# Nanobody design against a Bacteroidota phosphoribosylpyrophosphate synthetase

Target, phosphoribosylpyrophosphate synthetase (possibly a single domain): MKNYNSLNDALKDLRQRGYTANFKTQKVCLYCGDLDMRLDPQDFNVDESYRFPENINGVSCLLLAITSSGGLKGTLLDDYNTGPANINEAMMEKLNAHIQHAISG

Starting nanobody, numbered sequentially along the chain: QVQLVESGGGLVQAGGSLRLSCAASGRTSNILTTAWFRQAPGKEREFVAAVNFKGSTDYADSVKGRFTISRDNAKNTVFLQMNSLKPEDTAVYYCAASDLVVEDLRDDDFDYWGQGTQVTVSS

Here is the predicted structure of the unmutated complex.
Amino acid sequence: MKNYNSLNDALKDLRQRGYTANFKTQKVCLYCGDLDMRLDPQDFNVDESYRFPENINGVSCLLLAITSSGGLKGTLLDDYNTGPANINEAMMEKLNAHIQHAISG
Amino acid sequence: QVQLVESGGGLVQAGGSLRLSCAASGRTSNILTTAWFRQAPGKEREFVAAVNFKGSTDYADSVKGRFTISRDNAKNTVFLQMNSLKPEDTAVYYCAASDLVVEDLRDDDFDYWGQGTQVTVSS
């Protein structure tokens, strides 16, 4: 894992390292809109996680670097204020350690 | 690619209101920042307002309190509500988008641009 000064620096570096897909959480999966592809919880791993605290514009977020079982690499950029009502138990179990790490770190 | 189309411009008397729309289409999942810029004849293009993917907003000092930027996530559309318009607000207004969280709000930080919509405020 690297030490980034800003969200944008992390995004630029991760994209240069091949994390070019953009994932969004859905209730039961990750979704890549550009490829119309869905990844069930067992089909992806979180390679890296980063938290960027609130800046002067009030932006804070969780950034995850993700690799699918098929080798697709991308990022998940999410508001870690998103609660468990937005994802199911399988997704929460896959992501919870990284959500908790980002909150405590 | 992302395409941006502005609408809602026109002629209005000073003190009036207009609402601009910026509709995004194409690969919109990458957009993290959307902004409005404007350019009056003979002047450099200047920042007006921005909204990021979390809903955080920023405004140029000259428009604070008069303009409101907002977004409709369901339709990939960003709005600029312009109230208490003045003749100095006369310009071509451009919608711009970036796949980064843009902090400096300079036009070279934005990758996608619309064609612009004319706003004319008469005295």

All structures and binding changes described here were predicted, not measured.

## Arg27Lys + Leu32Phe + Asn52Ser + Asp99Val

In the first round, Arg27Lys + Leu32Phe + Asn52Ser + Asp99Val was predicted to impair binding severely, and no reliable complex emerged. In the starting nanobody, Arg27 and Leu32 of CDR1 had made a salt bridge with target Asp34 and a nonpolar contact with target Leu77, respectively. Asp99 in CDR3 had held target Arg15 through a salt bridge and a backbone hydrogen bond, while Asn52 in CDR2 had no steady partner. No single replacement could be blamed, and the starting design stayed.

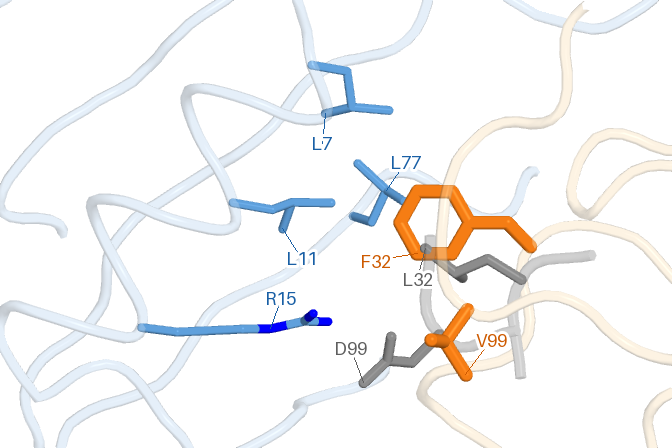
Leu32Phe and Asp99Val near target Leu7, Leu11, Arg15 and Leu77, with old side chains gray, new ones orange and target residues blue. Here and below, any dashes link polar atoms that lie close in one sampled model; the description keeps to bonds found in a majority of the models.

## Asn30Ser + Asp99Val

Asn30Ser + Asp99Val left predicted binding about the same and was not kept. The shorter Ser30 in CDR1 gave up the hydrogen bond to target Asn22. Val99 could not form a salt bridge with target Arg15 but retained the backbone hydrogen bond, which needs no particular side chain. New contacts from the nanobody's Phe53 to target Leu7 and Cys61 may have offset the losses.

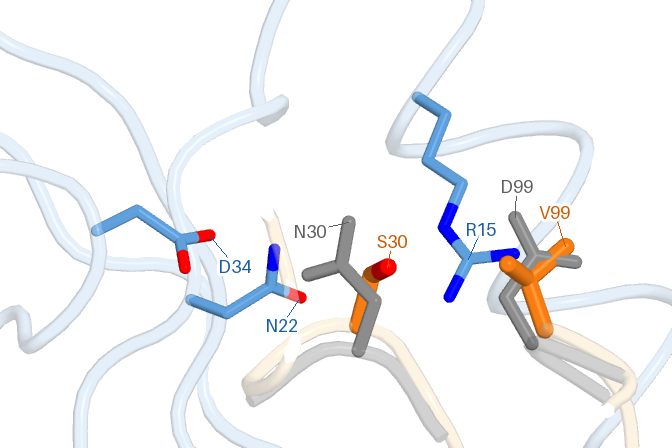
Asn30Ser and Asp99Val with target Arg15, Asn22 and Asp34.

## Ser29Gly

Ser29Gly was computed to be favorable and gave the best design so far. Ser29 in CDR1 had hydrogen-bonded to target Asp34, whereas glycine only grazed that residue and target Asn22. Losing a bond did not explain the gain. Glycine's small size and backbone freedom may have let the loop settle more comfortably against the target.

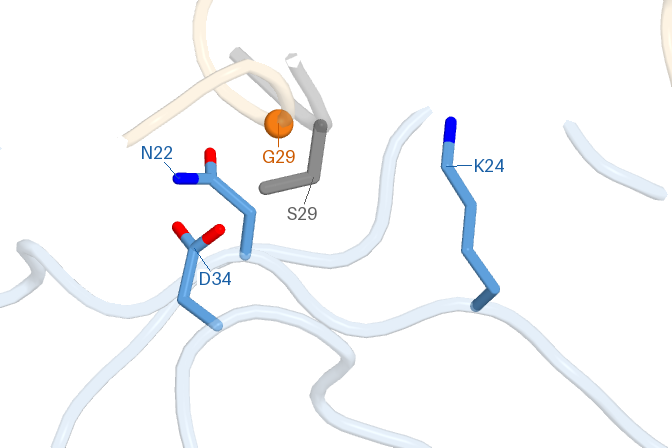
Ser29Gly beside target Asn22, Lys24 and Asp34.

## Gly29Tyr + Phe53Leu

Gly29Tyr + Phe53Leu was computed to be strongly unfavorable, left the nanobody without a dependable placement, and was dropped. Tyrosine put a large ring where glycine had lain close to target Asn22 and Asp34. In CDR2, leucine removed the aromatic ring that had rested on target Leu77. Crowding at the first site or lost coverage at the second could have been responsible.

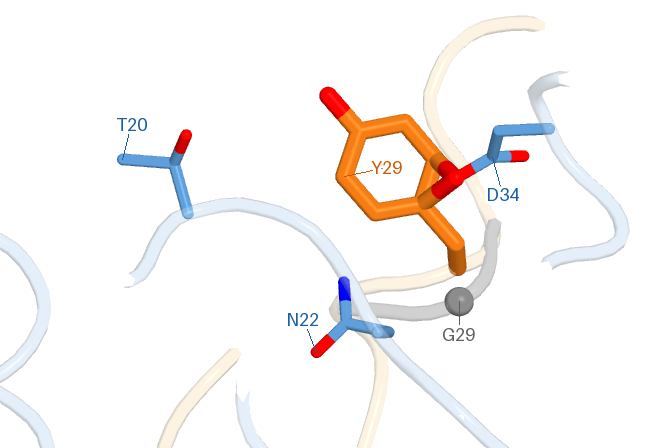
Gly29Tyr with target Thr20, Asn22 and Asp34.

## Gly29Thr + Asp99Glu

Gly29Thr + Asp99Glu was predicted to impair binding, so Gly29 and Asp99 stayed. Thr29 restored a hydrogen bond to target Asp34, and both it and the nanobody's Arg27 lay against that residue. Glu99 kept the backbone bond to target Arg15 but lost the salt bridge, despite carrying the same charge as aspartate. Either replacement could have caused the decline, but as with Ser29, a side-chain bond to target Asp34 did not ensure a better prediction.

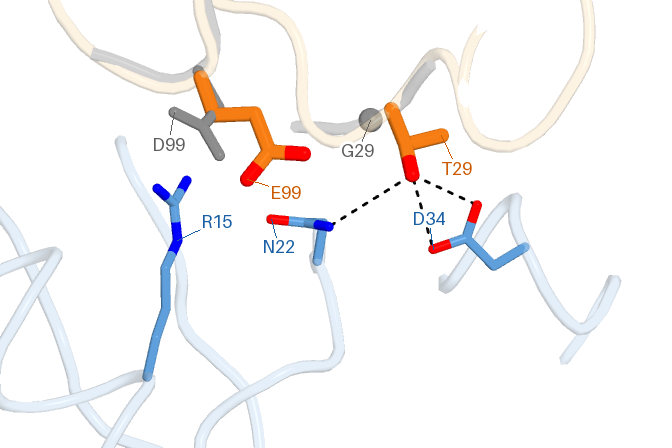
Gly29Thr and Asp99Glu near target Arg15, Asn22 and Asp34.

## Val101His

Val101His was computed to be roughly neutral and was not adopted. Valine and histidine at this CDR3 position both hydrogen-bonded to target Asn8 through the backbone, which probably explained why such different side chains fared alike.

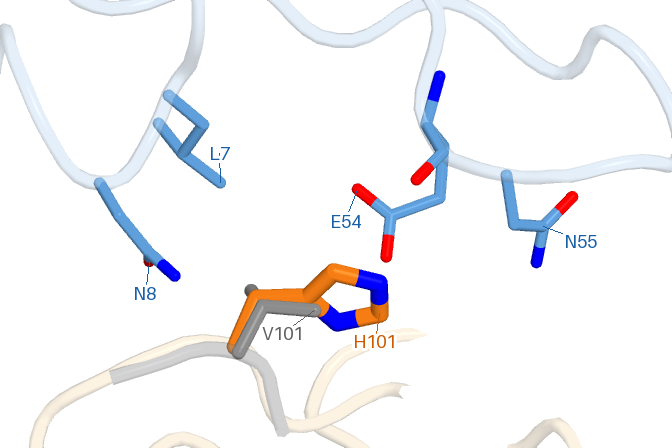
Val101His among target Leu7, Asn8, Glu54 and Asn55.

## Gly29Asp + Leu100Ile

Gly29Asp + Leu100Ile was predicted to impair binding greatly and was discarded, with no trustworthy binding arrangement found. Aspartate introduced a negative charge near target Asp34, where repulsion was plausible. Leu100 in CDR3 had lain against Asn8 and Lys12 of a target helix, and isoleucine, which branches closer to the backbone, may have fitted that surface less well. The two effects were not separated.

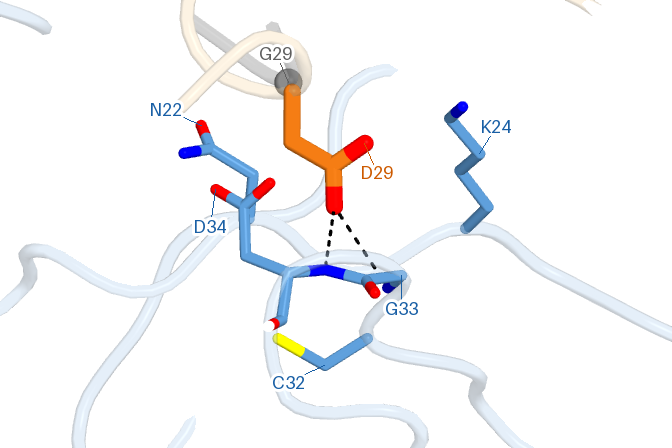
Gly29Asp with target Asn22, Lys24, Cys32, Gly33 and Asp34.

## Arg27Asp + Leu32Tyr + Lys54His + Val101His

Arg27Asp + Leu32Tyr + Lys54His + Val101His was computed to be highly unfavorable, yielded no credible complex, and was set aside. In the best design so far, Arg27 had hydrogen-bonded to the backbone of target Thr20, Leu32 had touched target Leu77, and Lys54 in CDR2 had leaned on target Glu54. Val101His had been tolerated alone, so suspicion fell on the others, including the charge reversal at position 27 and the bulkier ring at 32.

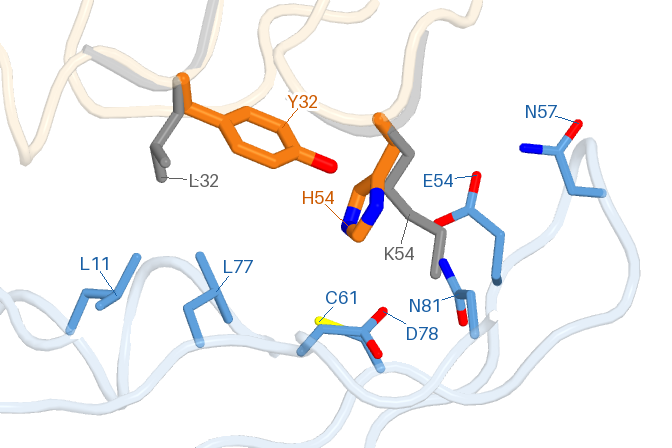
Lys54His and Leu32Tyr laid onto the earlier design's pose, with target Leu11, Glu54, Asn57, Cys61, Leu77 and Asp78.

## Asn52Tyr + Phe53Trp + Lys54His + Thr57Ile

Asn52Tyr + Phe53Trp + Lys54His + Thr57Ile, all in CDR2, was predicted to improve binding and became the best design so far. Tyr52 reached target Ile56, where asparagine had made no steady contact. Trp53 extended phenylalanine's contact with target Leu77 across Cys61, Asp78 and Asp79 of the target's strands. His54 left target Glu54 and only brushed target Ile56, Asn57 and Asp79, while Ile57, like the threonine before it, had no lasting partner.

In CDR3, Asp99, Leu100 and Glu103 gained close contacts with target Arg15, Leu11 and Ile56, respectively, although Asn30 in CDR1 lost its hydrogen bond to target Asn22. Burial of more surface under the larger rings was a plausible reason for the gain, but this round could not divide the credit.

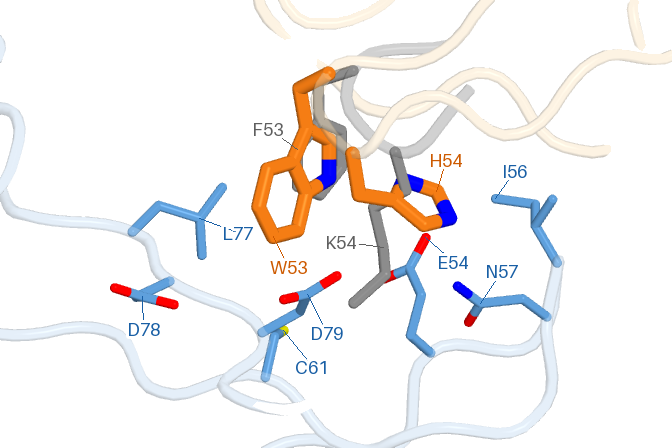
Lys54His and Phe53Trp with target Glu54, Ile56, Asn57, Cys61, Leu77, Asp78 and Asp79.

## Gly29Arg + Tyr52Arg + Asp99Asn + Leu100Phe

Gly29Arg + Tyr52Arg + Asp99Asn + Leu100Phe was computed to be very unfavorable and was rejected; the complex could not be modelled with confidence. Gly29 had by then been making backbone hydrogen bonds to target Asn22 and Asp34, and Tyr52 had covered target Ile56. Both became long, charged residues. Asn99 removed the charge that had paired with target Arg15, and Phe100 added bulk where leucine had met target Asn8, Leu11 and Lys12. Any of these could have contributed.

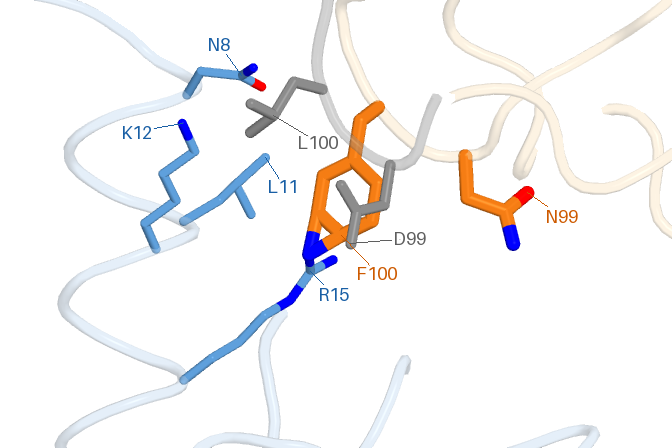
Leu100Phe and Asp99Asn with target Asn8, Leu11, Lys12 and Arg15.

## Arg27Gln + Asn30Thr + Leu32Phe + Trp53Glu

Arg27Gln + Asn30Thr + Leu32Phe + Trp53Glu was predicted to impair binding sharply, gave no convincing placement, and was not kept. Arg27 had bonded to the backbone of target Thr20, while Asn30 had made only glancing contacts. Glu53 replaced the broad tryptophan ring with a negative charge near target Asp78 and Asp79, a likely mismatch. An aromatic residue in place of Leu32, next to target Leu77, again accompanied a poor prediction, though it was never tested alone.

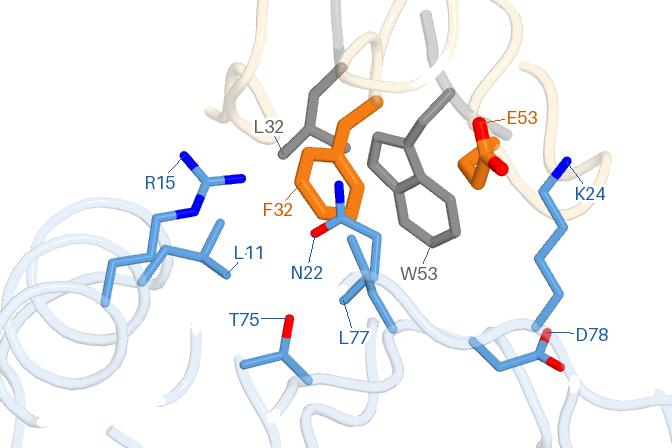
Trp53Glu and Leu32Phe with target Leu11, Arg15, Asn22, Lys24, Thr75, Leu77 and Asp78.

## Asp58Lys + Asp109Glu

Asp58Lys + Asp109Glu was computed to be favorable, and both replacements entered the best design so far. Neither position 58 in CDR2 nor 109 in CDR3 touched the target steadily, before or after, and the nanobody's Asp99 lost its close packing against target Arg15. The contacts did not explain the improvement. An indirect effect on loop shape or overall charge was possible.

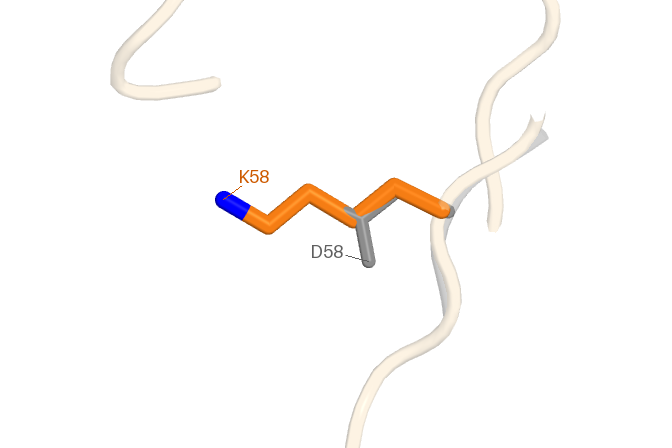
Asp58Lys, with no target residue close enough to be drawn.

## Asp107Glu

Asp107Glu made essentially no difference to predicted binding, and Asp107 was retained. Neither side chain at this CDR3 position had a steady target contact, and the replacement preserved the charge.

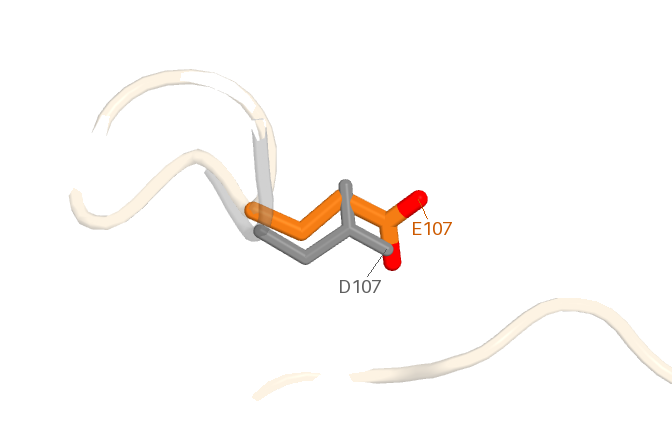
Asp107Glu, with no target residue near enough to show.

## Leu100Arg

Leu100Arg was predicted to impair binding and was dropped. Leucine had rested against target Asn8 and Lys12, but arginine kept only the Asn8 contact. The nanobody's Thr28 also lost its backbone hydrogen bond to target Asp34. A positive side chain probably suited this helix poorly, since it already carried the positive Lys12 and Arg15, whereas leucine could lie along the nonpolar stem of the lysine.

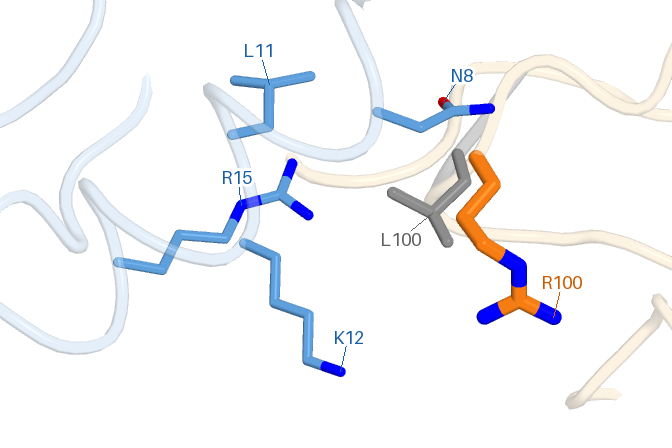
Leu100Arg beside target Asn8, Leu11, Lys12 and Arg15.

## Asn30His

Asn30His was computed to be about neutral and was not carried forward. Asn30 had lain against target Arg15. Histidine instead hydrogen-bonded to the backbone of target Thr20 and settled along target Thr20, Ala21 and Asn22. It appeared to trade one patch for another with no net benefit.

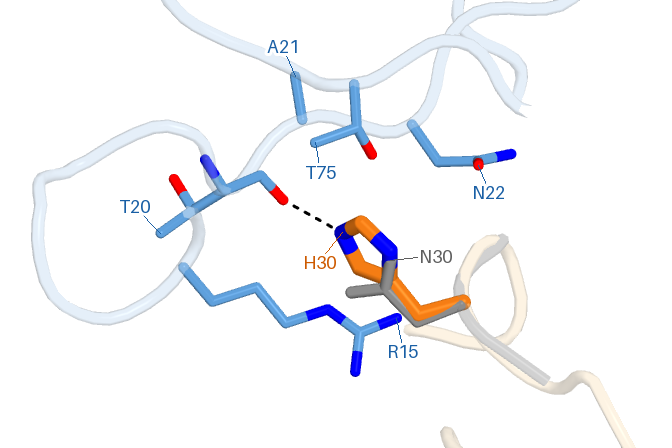
Asn30His with target Arg15, Thr20, Ala21, Asn22 and Thr75.

## Arg27Val + Thr28Pro + Tyr52Phe + Leu100Ile

Arg27Val + Thr28Pro + Tyr52Phe + Leu100Ile was computed to be markedly unfavorable and was discarded. Val27 sat against target Asp34, which arginine had only skimmed, but Pro28, lacking a backbone NH, lost threonine's hydrogen bond to that residue. Phe52 slipped off target Ile56 and merely grazed target Asn57, while the nanobody's His54 shifted from target Ile56 to Asp79. Ile100 kept target Asn8 but lost Lys12. Every CDR gave up a contact, so the cost may have been shared.

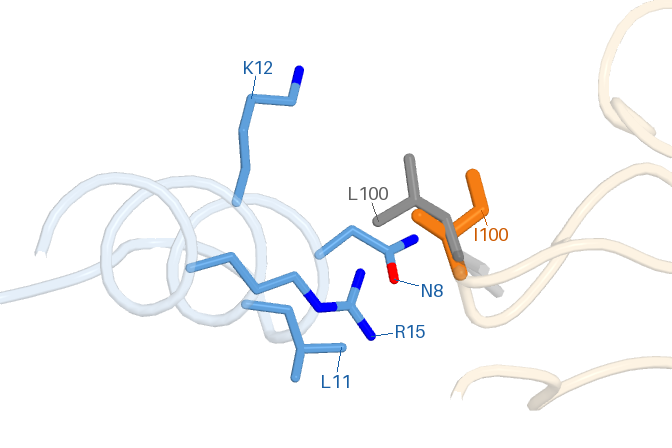
Leu100Ile near target Asn8, Leu11, Lys12 and Arg15.

## Asn30Trp + Tyr52Leu + Asp99His + Glu103Val

Asn30Trp + Tyr52Leu + Asp99His + Glu103Val was predicted to impair binding heavily and was not adopted, although many contacts survived. Trp30 stayed against target Arg15 and added packing and a hydrogen bond at target Thr20. Leu52 still met target Ile56, and His99 kept the backbone bond to target Arg15.

However, Val103 scarcely reached target Ile56, which glutamate had covered, and the nanobody's His54 moved from that residue to target Asn57. Thr28 lost its bond to target Asp34, while Val101 gained a contact with target Leu7. Thinner coverage of target Ile56 may have contributed, but no single cause stood out.

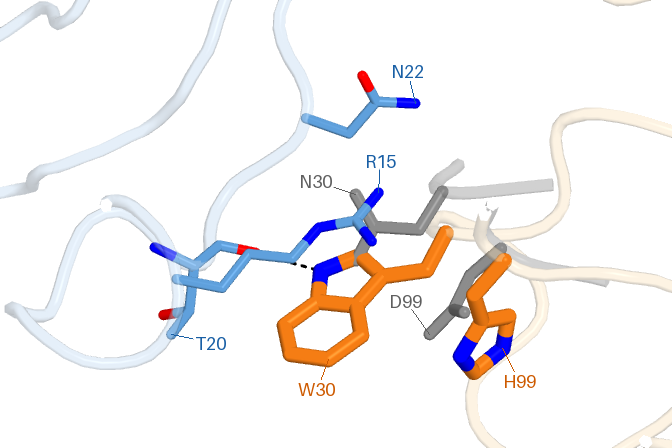
Asn30Trp and Asp99His with target Arg15, Thr20 and Asn22.

## Tyr52Asn

Tyr52Asn, a return to the starting residue, was computed to be strongly unfavorable, so tyrosine stayed. The small, polar asparagine made no steady contact where the ring had covered target Ile56. The nanobody's His54 also left target Ile56, and Thr28 lost its backbone bond to target Asp34. This lone replacement showed that the prediction depended on Tyr52, perhaps because it both shielded a hydrophobic side chain and steadied the wider interface.

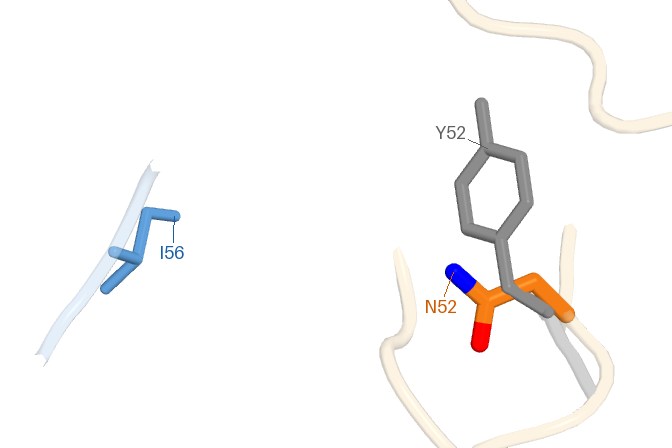
Tyr52Asn beside target Ile56.

## Final design

The best design overall carried Ser29Gly + Asn52Tyr + Phe53Trp + Lys54His + Thr57Ile + Asp58Lys + Asp109Glu. It was predicted to bind far better than the starting nanobody, with moderate confidence in the modelled interface.

Final sequence: QVQLVESGGGLVQAGGSLRLSCAASGRTGNILTTAWFRQAPGKEREFVAAVYWHGSIKYADSVKGRFTISRDNAKNTVFLQMNSLKPEDTAVYYCAASDLVVEDLRDDEFDYWGQGTQVTVSS

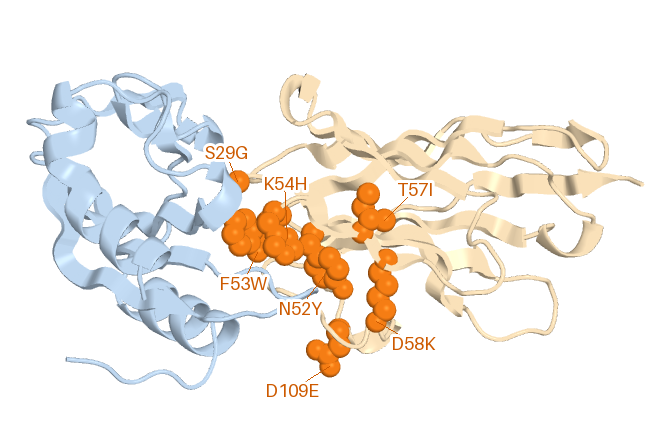
The whole final complex, with the target pale blue, the nanobody pale orange and the side chains that differ from the start as orange spheres.

## What this target wants from a binder

The predictions favored large aromatic side chains in CDR2. Tyr52 was the best supported, covering target Ile56 together with the nanobody's His54, Val101 and Glu103. Trp53 spanned target Cys61, Leu77, Asp78 and Asp79, although its effect was never isolated. His54 and Ser56 extended the interface to target Val59 and Asn57, respectively.

In CDR1, the predictions favored glycine at 29, with the backbones of Thr28 and Gly29 bonding to target Asp34, and leucine at 32 against target Leu77. In CDR3, they favored leucine at 100 against target Asn8 and Lys12. Positions 99 and 101 held target Arg15 and Asn8 through the backbone and, like position 30, tolerated some side-chain variation. Lys58 and Glu109 were favorable as a pair without any steady target contact.

The clearest things to avoid, each computed to be unfavorable alone, were asparagine at 52 and arginine at 100. Combined replacements also argued, less firmly, against bulky or charged residues at 29, proline at 28, aromatics at 32, leucine or glutamate at 53, and isoleucine or phenylalanine at 100.